# Designing a minibinder against alkyl hydroperoxide reductase E

The target is alkyl hydroperoxide reductase E from Actinomycetes: MTLEVATQAPDFTLKDQNNEEITLSSLRGEKNVLVVFYPLAFSGICTGELDALRDDLDQFQNADVQVVAVSVDSGFTLKAWSEQQGYDFPLLSDFWPHGRVASDYGVFNDKAGIANRGTFLVDTDGIIRFAEMKQPGEPRDQDAWKQALATLPA

The starting binder has 80 residues: SQLRKEWLPYIRERFSDQKALLKEMEAEGKYDQKRIKKLLKKIEKFQKMLRENPKGNFSLKEILERDAVVRDTAQFFADN

This is the structural model for those sequences.
Amino acid sequence: MTLEVATQAPDFTLKDQNNEEITLSSLRGEKNVLVVFYPLAFSGICTGELDALRDDLDQFQNADVQVVAVSVDSGFTLKAWSEQQGYDFPLLSDFWPHGRVASDYGVFNDKAGIANRGTFLVDTDGIIRFAEMKQPGEPRDQDAWKQALATLPA
Amino acid sequence: SQLRKEWLPYIRERFSDQKALLKEMEAEGKYDQKRIKKLLKKIEKFQKMLRENPKGNFSLKEILERDAVVRDTAQFFADN
């Protein structure tokens, strides 16, 4: 079940493509977090979405907002992809335990063993302020993300 | 290492699960049989490599190729 707005976001500790850990709860009191789940590195829709995020990163990430993207890909795959595409925001590996974080957020696709296109905005108190889920074949509208970010207190 | 001890059994199980589902889909006859057979062949190759190299000492190239097979198979399931 996809998590609801106004509930506490499940915590996680995951490694990014540079093998650096990010713990969601360590950002409480510090930053809002835009958590972008996606099915697979190197796929067409995922590349299109993350390229758009990369090209417009200053509209999403700043001193008050950390962007993280999450998939079940291994750290090796995420490093290769990020270098190829020039992604400088963290790509977090939900590889082991496989899809556990995606499952905690209610966006794991059990049949395919990948994350659906779930998007969550977590505020500085760790509370979900925006939640979205699309299927793997359904591209997301990033204007909805910008609108959600505009609701954050100054 | 300790992570490798947990991770290697998982990847063996993942290949086994993917192979089983692909064989079920092949038997149904409703799906791209050429794509299924190609994926099955690649999974069986990596299952053999894992049996012959139980410590998992693969080159980076081999790791990326393994990951691509897991990914391509998952994409096939998402497409169907």

The site consists mostly of target loops, with hydrophobic patches at L40/F42 and F95/W96, plus a helix carrying F76 and T77. Binder helix 1 lies along target F95, W96, H98 and G113, while binder helix 3 runs from target F76 past L40 to A112.

All structures and binding effects here are computed predictions, not experimental measurements. Each candidate modifies the incumbent, the best design so far.

## 1. L60F, R71V, A78L

In helix 3, L60 rests on target F76, and A78 grazes target A112 and I114. R71 contacts target L40 and F42 and hydrogen-bonds to the A41 backbone. The candidate scores far below the starting design. It cannot be placed reliably on the target, and the three effects cannot be separated.

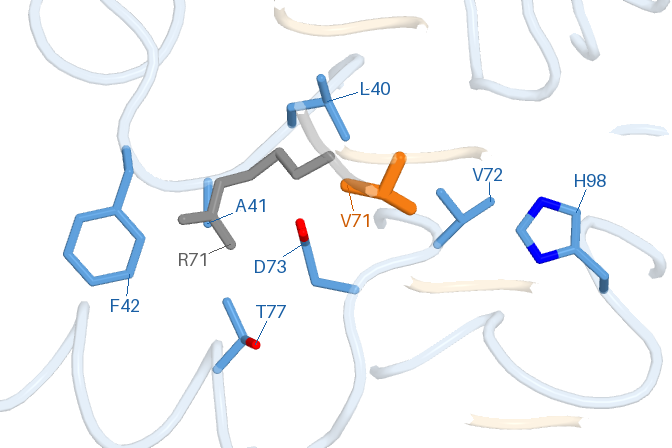
R71V near target L40, A41 and F42, with the old side chain gray, the new orange and the target blue. The close-ups each come from a single predicted structure, whose polar contacts are dashed; only those that persist from model to model count as bonds in the text.

## 2. E13Q

E13, in helix 1, has no stable target contact. Its neutral amide counterpart is predicted to strengthen binding, and this candidate becomes the incumbent. Q13 also lacks a stable contact, although binder R4 gains target F76 and binder E6 loses target W96. The contacts do not readily explain the gain.

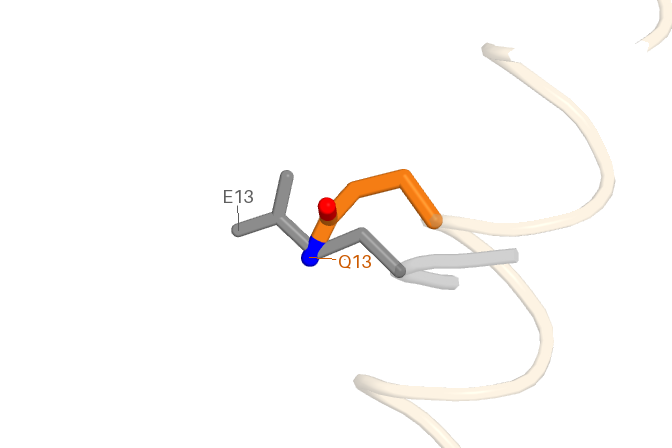
E13Q, with no target residue close enough to draw.

## 3. I11Y, R14S, D67H

In helix 1, I11 brushes target F95 and R14 hydrogen-bonds to target H98. In helix 3, D67 hydrogen-bonds to target S74 and T77. This combination comes out far behind in the prediction, with no dependable binding geometry. Disrupted hydrogen bonding is a plausible cause.

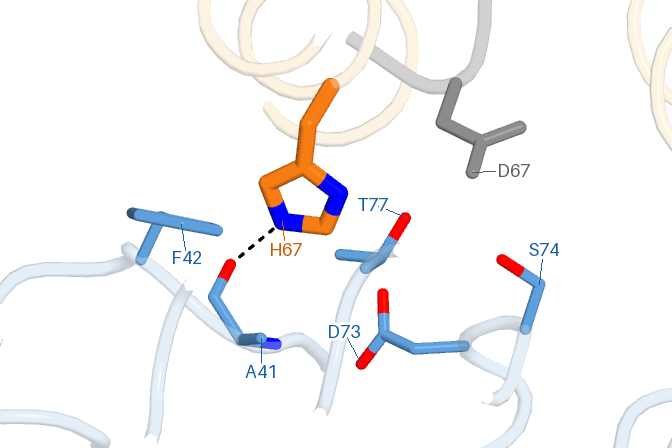
D67H beside target S74 and T77.

## 4. R71V

This substitution isolates the arginine that contacts target L40, A41 and F42. It is expected to reduce affinity greatly, and no reliable complex emerges. Short, nonpolar valine probably cannot replace either arginine's reach or its hydrogen bond. That loss could suffice to explain candidate 1.

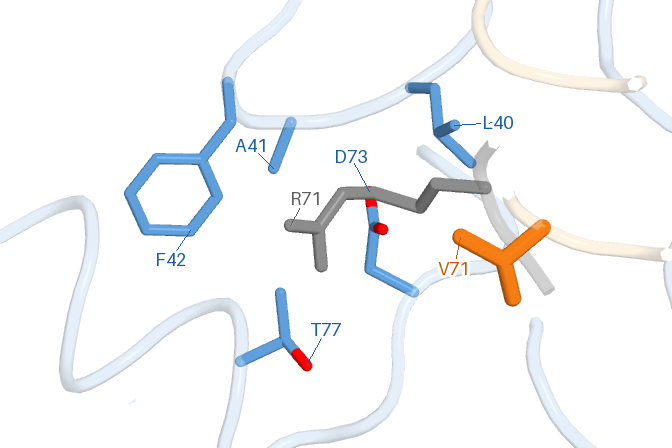
R71V among target L40, A41, F42 and T77.

## 5. W7S, R71I, A74Y

W7, in helix 1, lies against target S74 and F95. R71 spans target L40 to F42, and nearby A74 meets target L40. The candidate is predicted to bind far more weakly, and its placement is uncertain. Losing arginine may be enough, so the other substitutions cannot be judged.

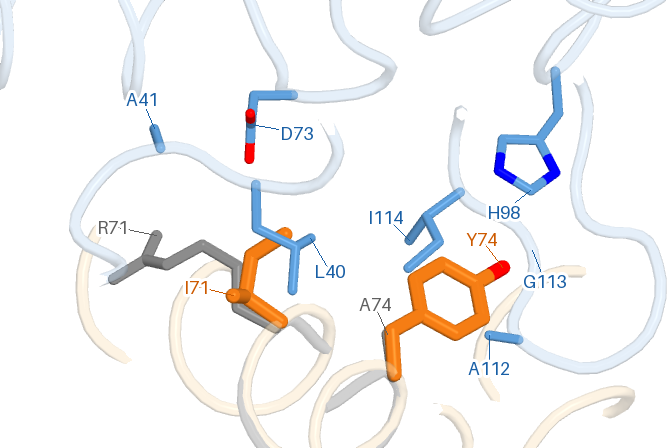
A74Y and R71I, overlaid on the earlier pose, near target L40, A41 and I114.

## 6. D67Q

The D67 carboxylate hydrogen-bonds to target S74 and T77. Glutamine scores far below the incumbent, leaving no trustworthy pose. Although it can also form hydrogen bonds, it is longer and uncharged, which suggests that this hydroxyl-bearing site prefers a compact, charged acceptor.

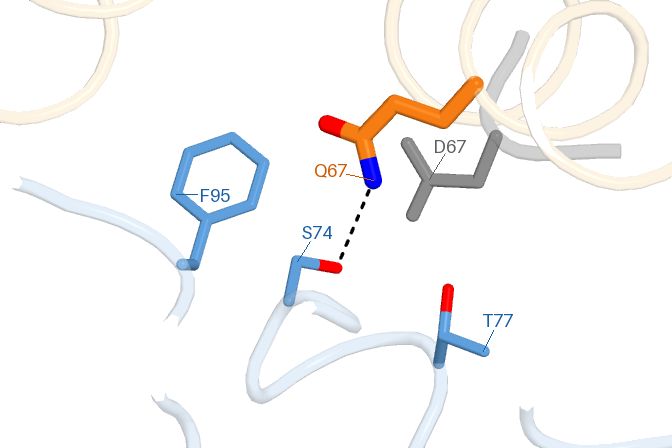
D67Q with target S74, T77 and F95.

## 7. L3V, R4H, D17Y

Along helix 1, L3 skims target K15 and N19, R4 contacts target F76, and D17 has no regular partner. The candidate comes out ahead in the prediction, and all three substitutions carry forward. V3 makes no stable contact, H4 retains target F76, and Y17 hydrogen-bonds to the target K111 backbone. Tyrosine's longer reach may help, though its contribution is not isolated.

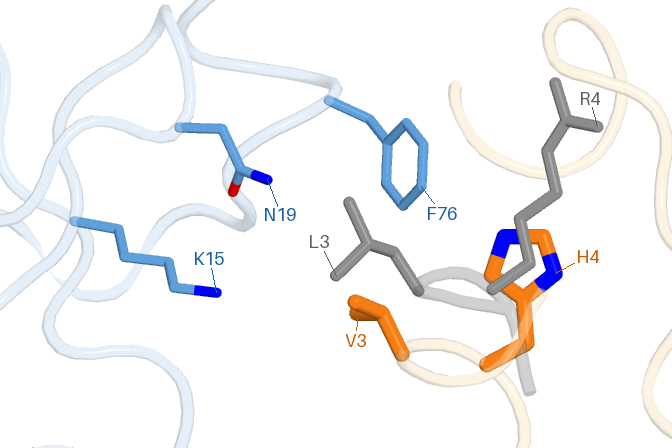
R4H and L3V near target K15, N19 and F76.

## 8. H4F, R71L, Q75V

H4 touches target F76, R71 engages target L40 to F42, and Q75, in helix 3, leans on target L40. These substitutions are predicted to weaken binding severely, and no convincing pose results. Leucine is another nonpolar replacement at 71, suggesting that hydrophobicity alone cannot stand in for arginine.

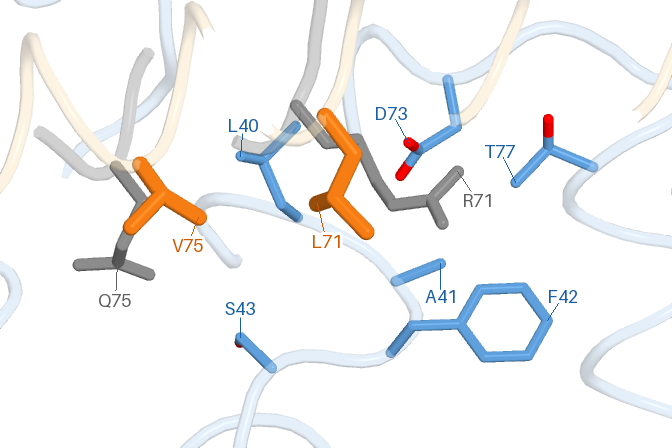
R71L and Q75V beside target L40, A41, F42 and S43.

## 9. H4R, R66M, F77I

H4 sits against target F76. In helix 3, R66 has no lasting target contact and F77 meets target A112. The candidate is predicted to bind much more tightly and becomes the incumbent.

The restored R4 keeps target F76, M66 remains without a partner, and I77 touches both target K111 and A112. Binder V3, E6 and P9 gain target F76, F95 and W96, respectively, while binder I11 and Q75 lose their packing. The binder may sit better against the aromatic patches, but no single substitution can take the credit.

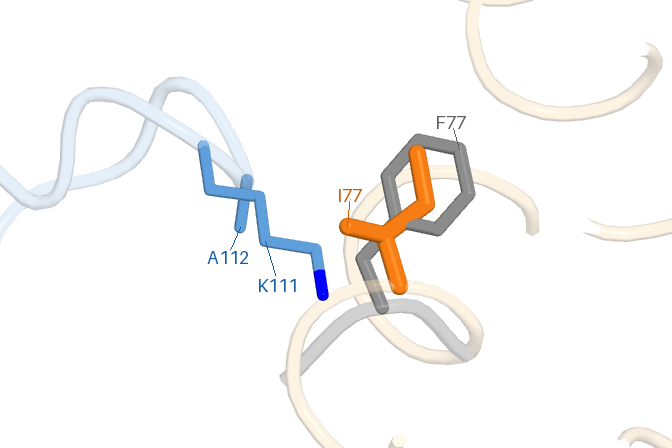
F77I next to target K111 and A112.

## 10. R14Y

R14 now lies against target H98 and G113 and hydrogen-bonds to the backbones of target A112 and G113. Tyrosine scores far below the incumbent. It keeps only the A112 bond. Binder Y10 picks up target H98, but helix 1 loses some packing on target F95 and W96. One hydroxyl probably cannot bridge the loop as arginine's several donors do.

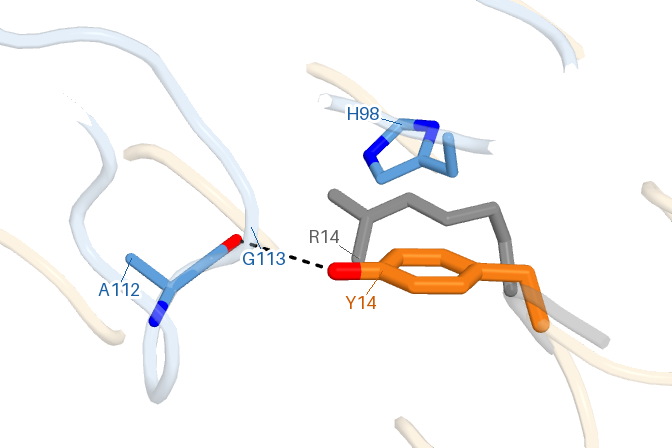
R14Y with target H98, A112 and G113.

## 11. Q13S

In the incumbent, Q13 rests against target W96. Serine leaves predicted binding about the same and is not adopted. It only grazes the ring, suggesting that this contact contributes little.

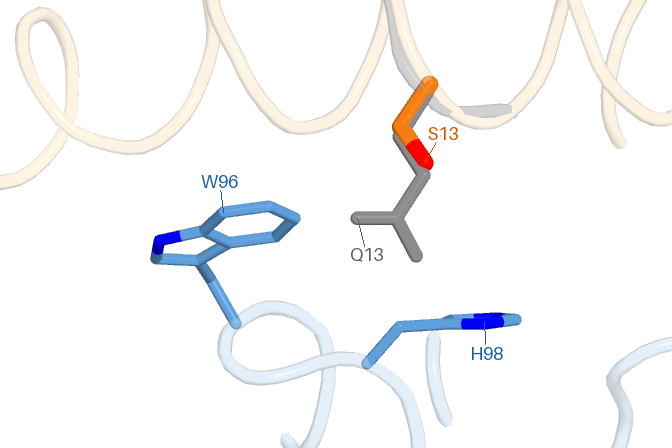
Q13S near target W96 and H98.

## 12. E6V, Q75S, I77M

E6, in helix 1, contacts target F95 and W96, Q75 brushes target L40 and S43, and I77 meets target K111 and A112. The candidate comes out behind in the prediction. V6 keeps both aromatic partners and S75 skims target L40, but M77 loses target K111 and binder A74 loses target L40. Looser packing along helix 3 may be responsible.

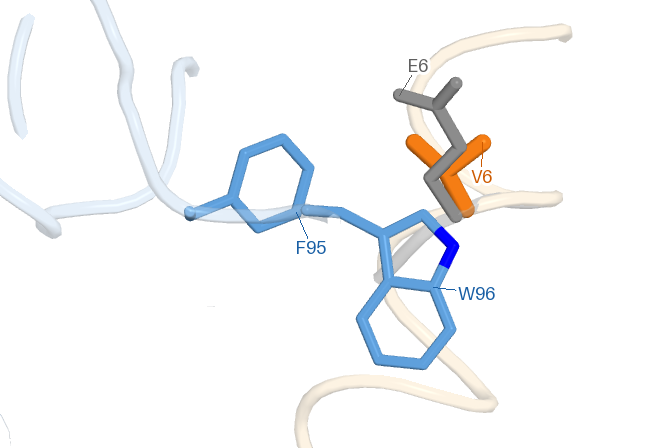
E6V against target F95 and W96.

## 13. L21Q

L21, in helix 1, leans on target K111. Glutamine scores about level with the incumbent, which stays. Q21 scarcely reaches that lysine, binder Q75 gains target L40, and binder W7 loses target F95. These shifts may be minor or may cancel.

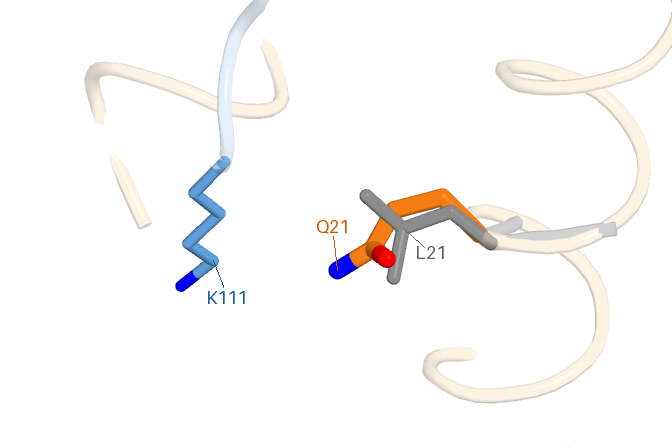
L21Q beside target K111.

## 14. E6Y, R14H, R71S

E6 touches target F95 and W96. R14 hydrogen-bonds to target A112 and G113, and R71 to target A41 and now T77. The combination is expected to reduce affinity sharply. Y6, H14 and S71 retain only packing against target W96, H98 and L40, respectively. Losing both arginines' hydrogen bonds is the likely cost, consistent with candidates 4 and 10.

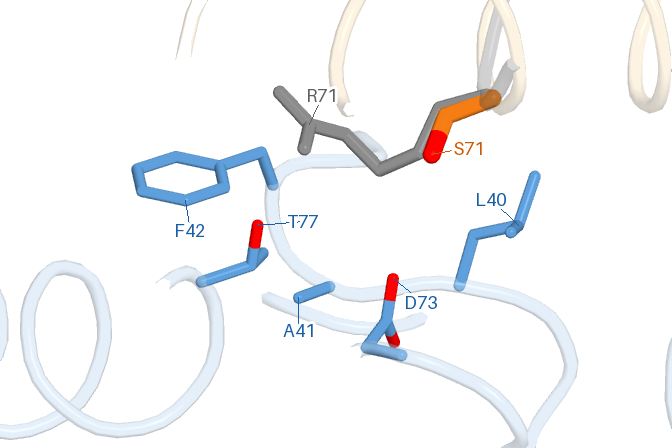
R71S among target L40, A41, F42 and T77.

## 15. Q13V, L21F, A74V

Q13, L21 and A74 contact target W96, K111 and L40, respectively. The prediction puts this candidate far behind. V13 keeps its partner, F21 only grazes its own, and V74 adds target I114. However, binder Y17 loses its packing on target K111, and binder R71 loses target L40 and its bond to A41. Extra bulk at 74 may displace the arginine, although A74V is not tested alone.

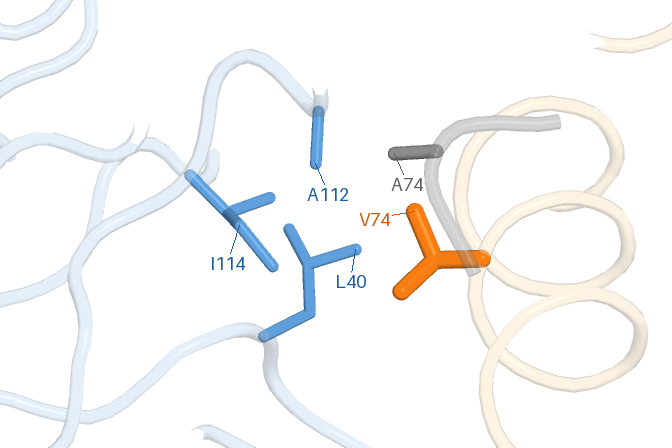
A74V with target L40, A112 and I114.

## 16. E6R, L64F, I77V

E6 meets target F95 and W96, L64 in helix 3 meets target F76 and A80, and I77 meets target K111 and A112. This candidate is predicted to bind more weakly. R6 and V77 keep those partners, but F64 trades target F76 for F42, and binder R71 loses its bond to target A41. The larger ring may disturb the seating of helix 3.

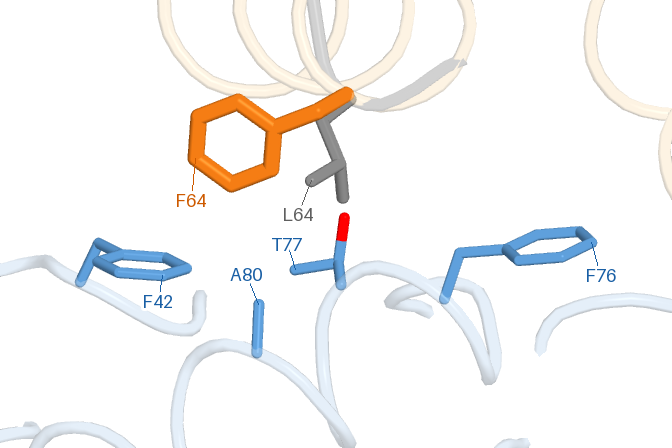
L64F among target F42, F76, T77 and A80.

## 17. V3P

V3 contacts target F76 and F95. Predicted affinity is essentially unchanged, so valine stays. P3 touches target N19 and F76, while binder W7 loses target F95. Proline is probably tolerated because the start of a helix does not need its backbone NH.

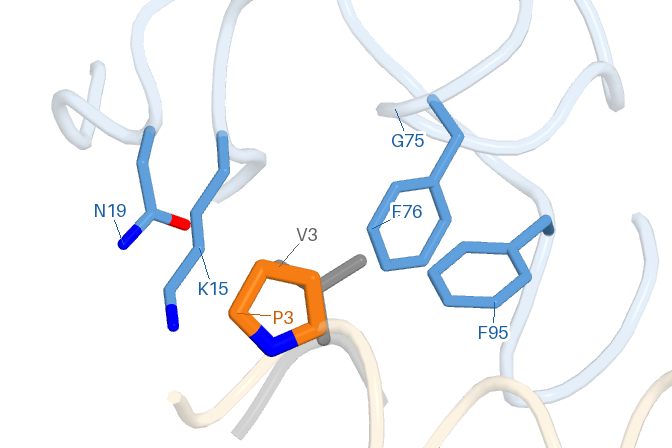
V3P near target N19, F76 and F95.

## 18. Q75L

Q75 lightly touches target L40 and S43. Leucine scores about the same and is not kept. It only skims target L40, which binder A74 no longer contacts. Position 75 seems too peripheral to reward hydrophobicity.

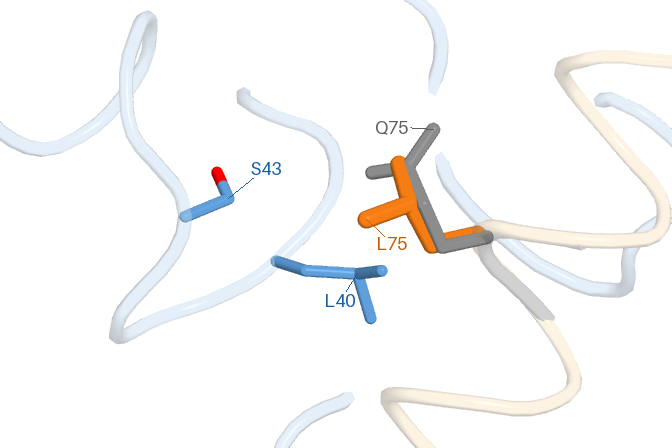
Q75L beside target L40 and S43.

## What this target wants

The best design is candidate 9, carrying L3V, E13Q, D17Y, R66M and F77I: SQVRKEWLPYIRQRFSYQKALLKEMEAEGKYDQKRIKKLLKKIEKFQKMLRENPKGNFSLKEILEMDAVVRDTAQFIADN

It scores far above the starting design, and its interface is modelled confidently.

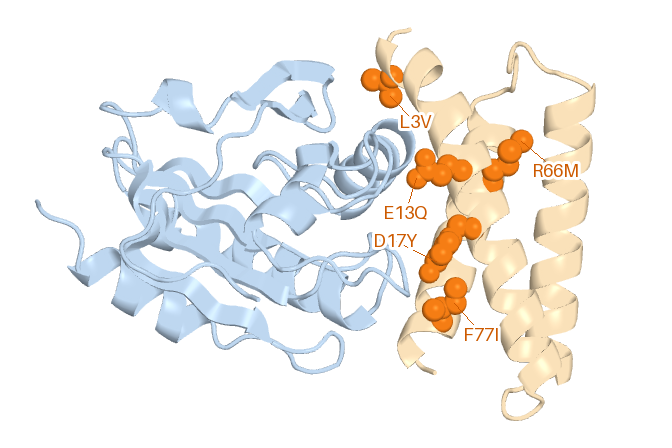
The final complex, with the target pale blue, the binder pale orange and side chains that differ from the start as orange spheres.

The predictions most clearly favor three charged binder residues, each supported by a single substitution. R14 bonds to the target backbone at A112 and G113, D67 to target S74 and T77, and R71 to target A41 and T77.

Around them, the favored design covers target F76, F95 and W96 with binder V3, W7, Y10, L60, I63 and L64. It places a small A74 against target L40, and Y17 and I77 against target K111. These preferences are less certain, since they rest largely on contacts and combined substitutions. Binder positions 3, 13, 21 and 75 tolerate some variation.

The predictions argue against replacing either arginine or lengthening and neutralizing D67, and more tentatively against adding bulk at binder positions 64 and 74, where it may disturb R71.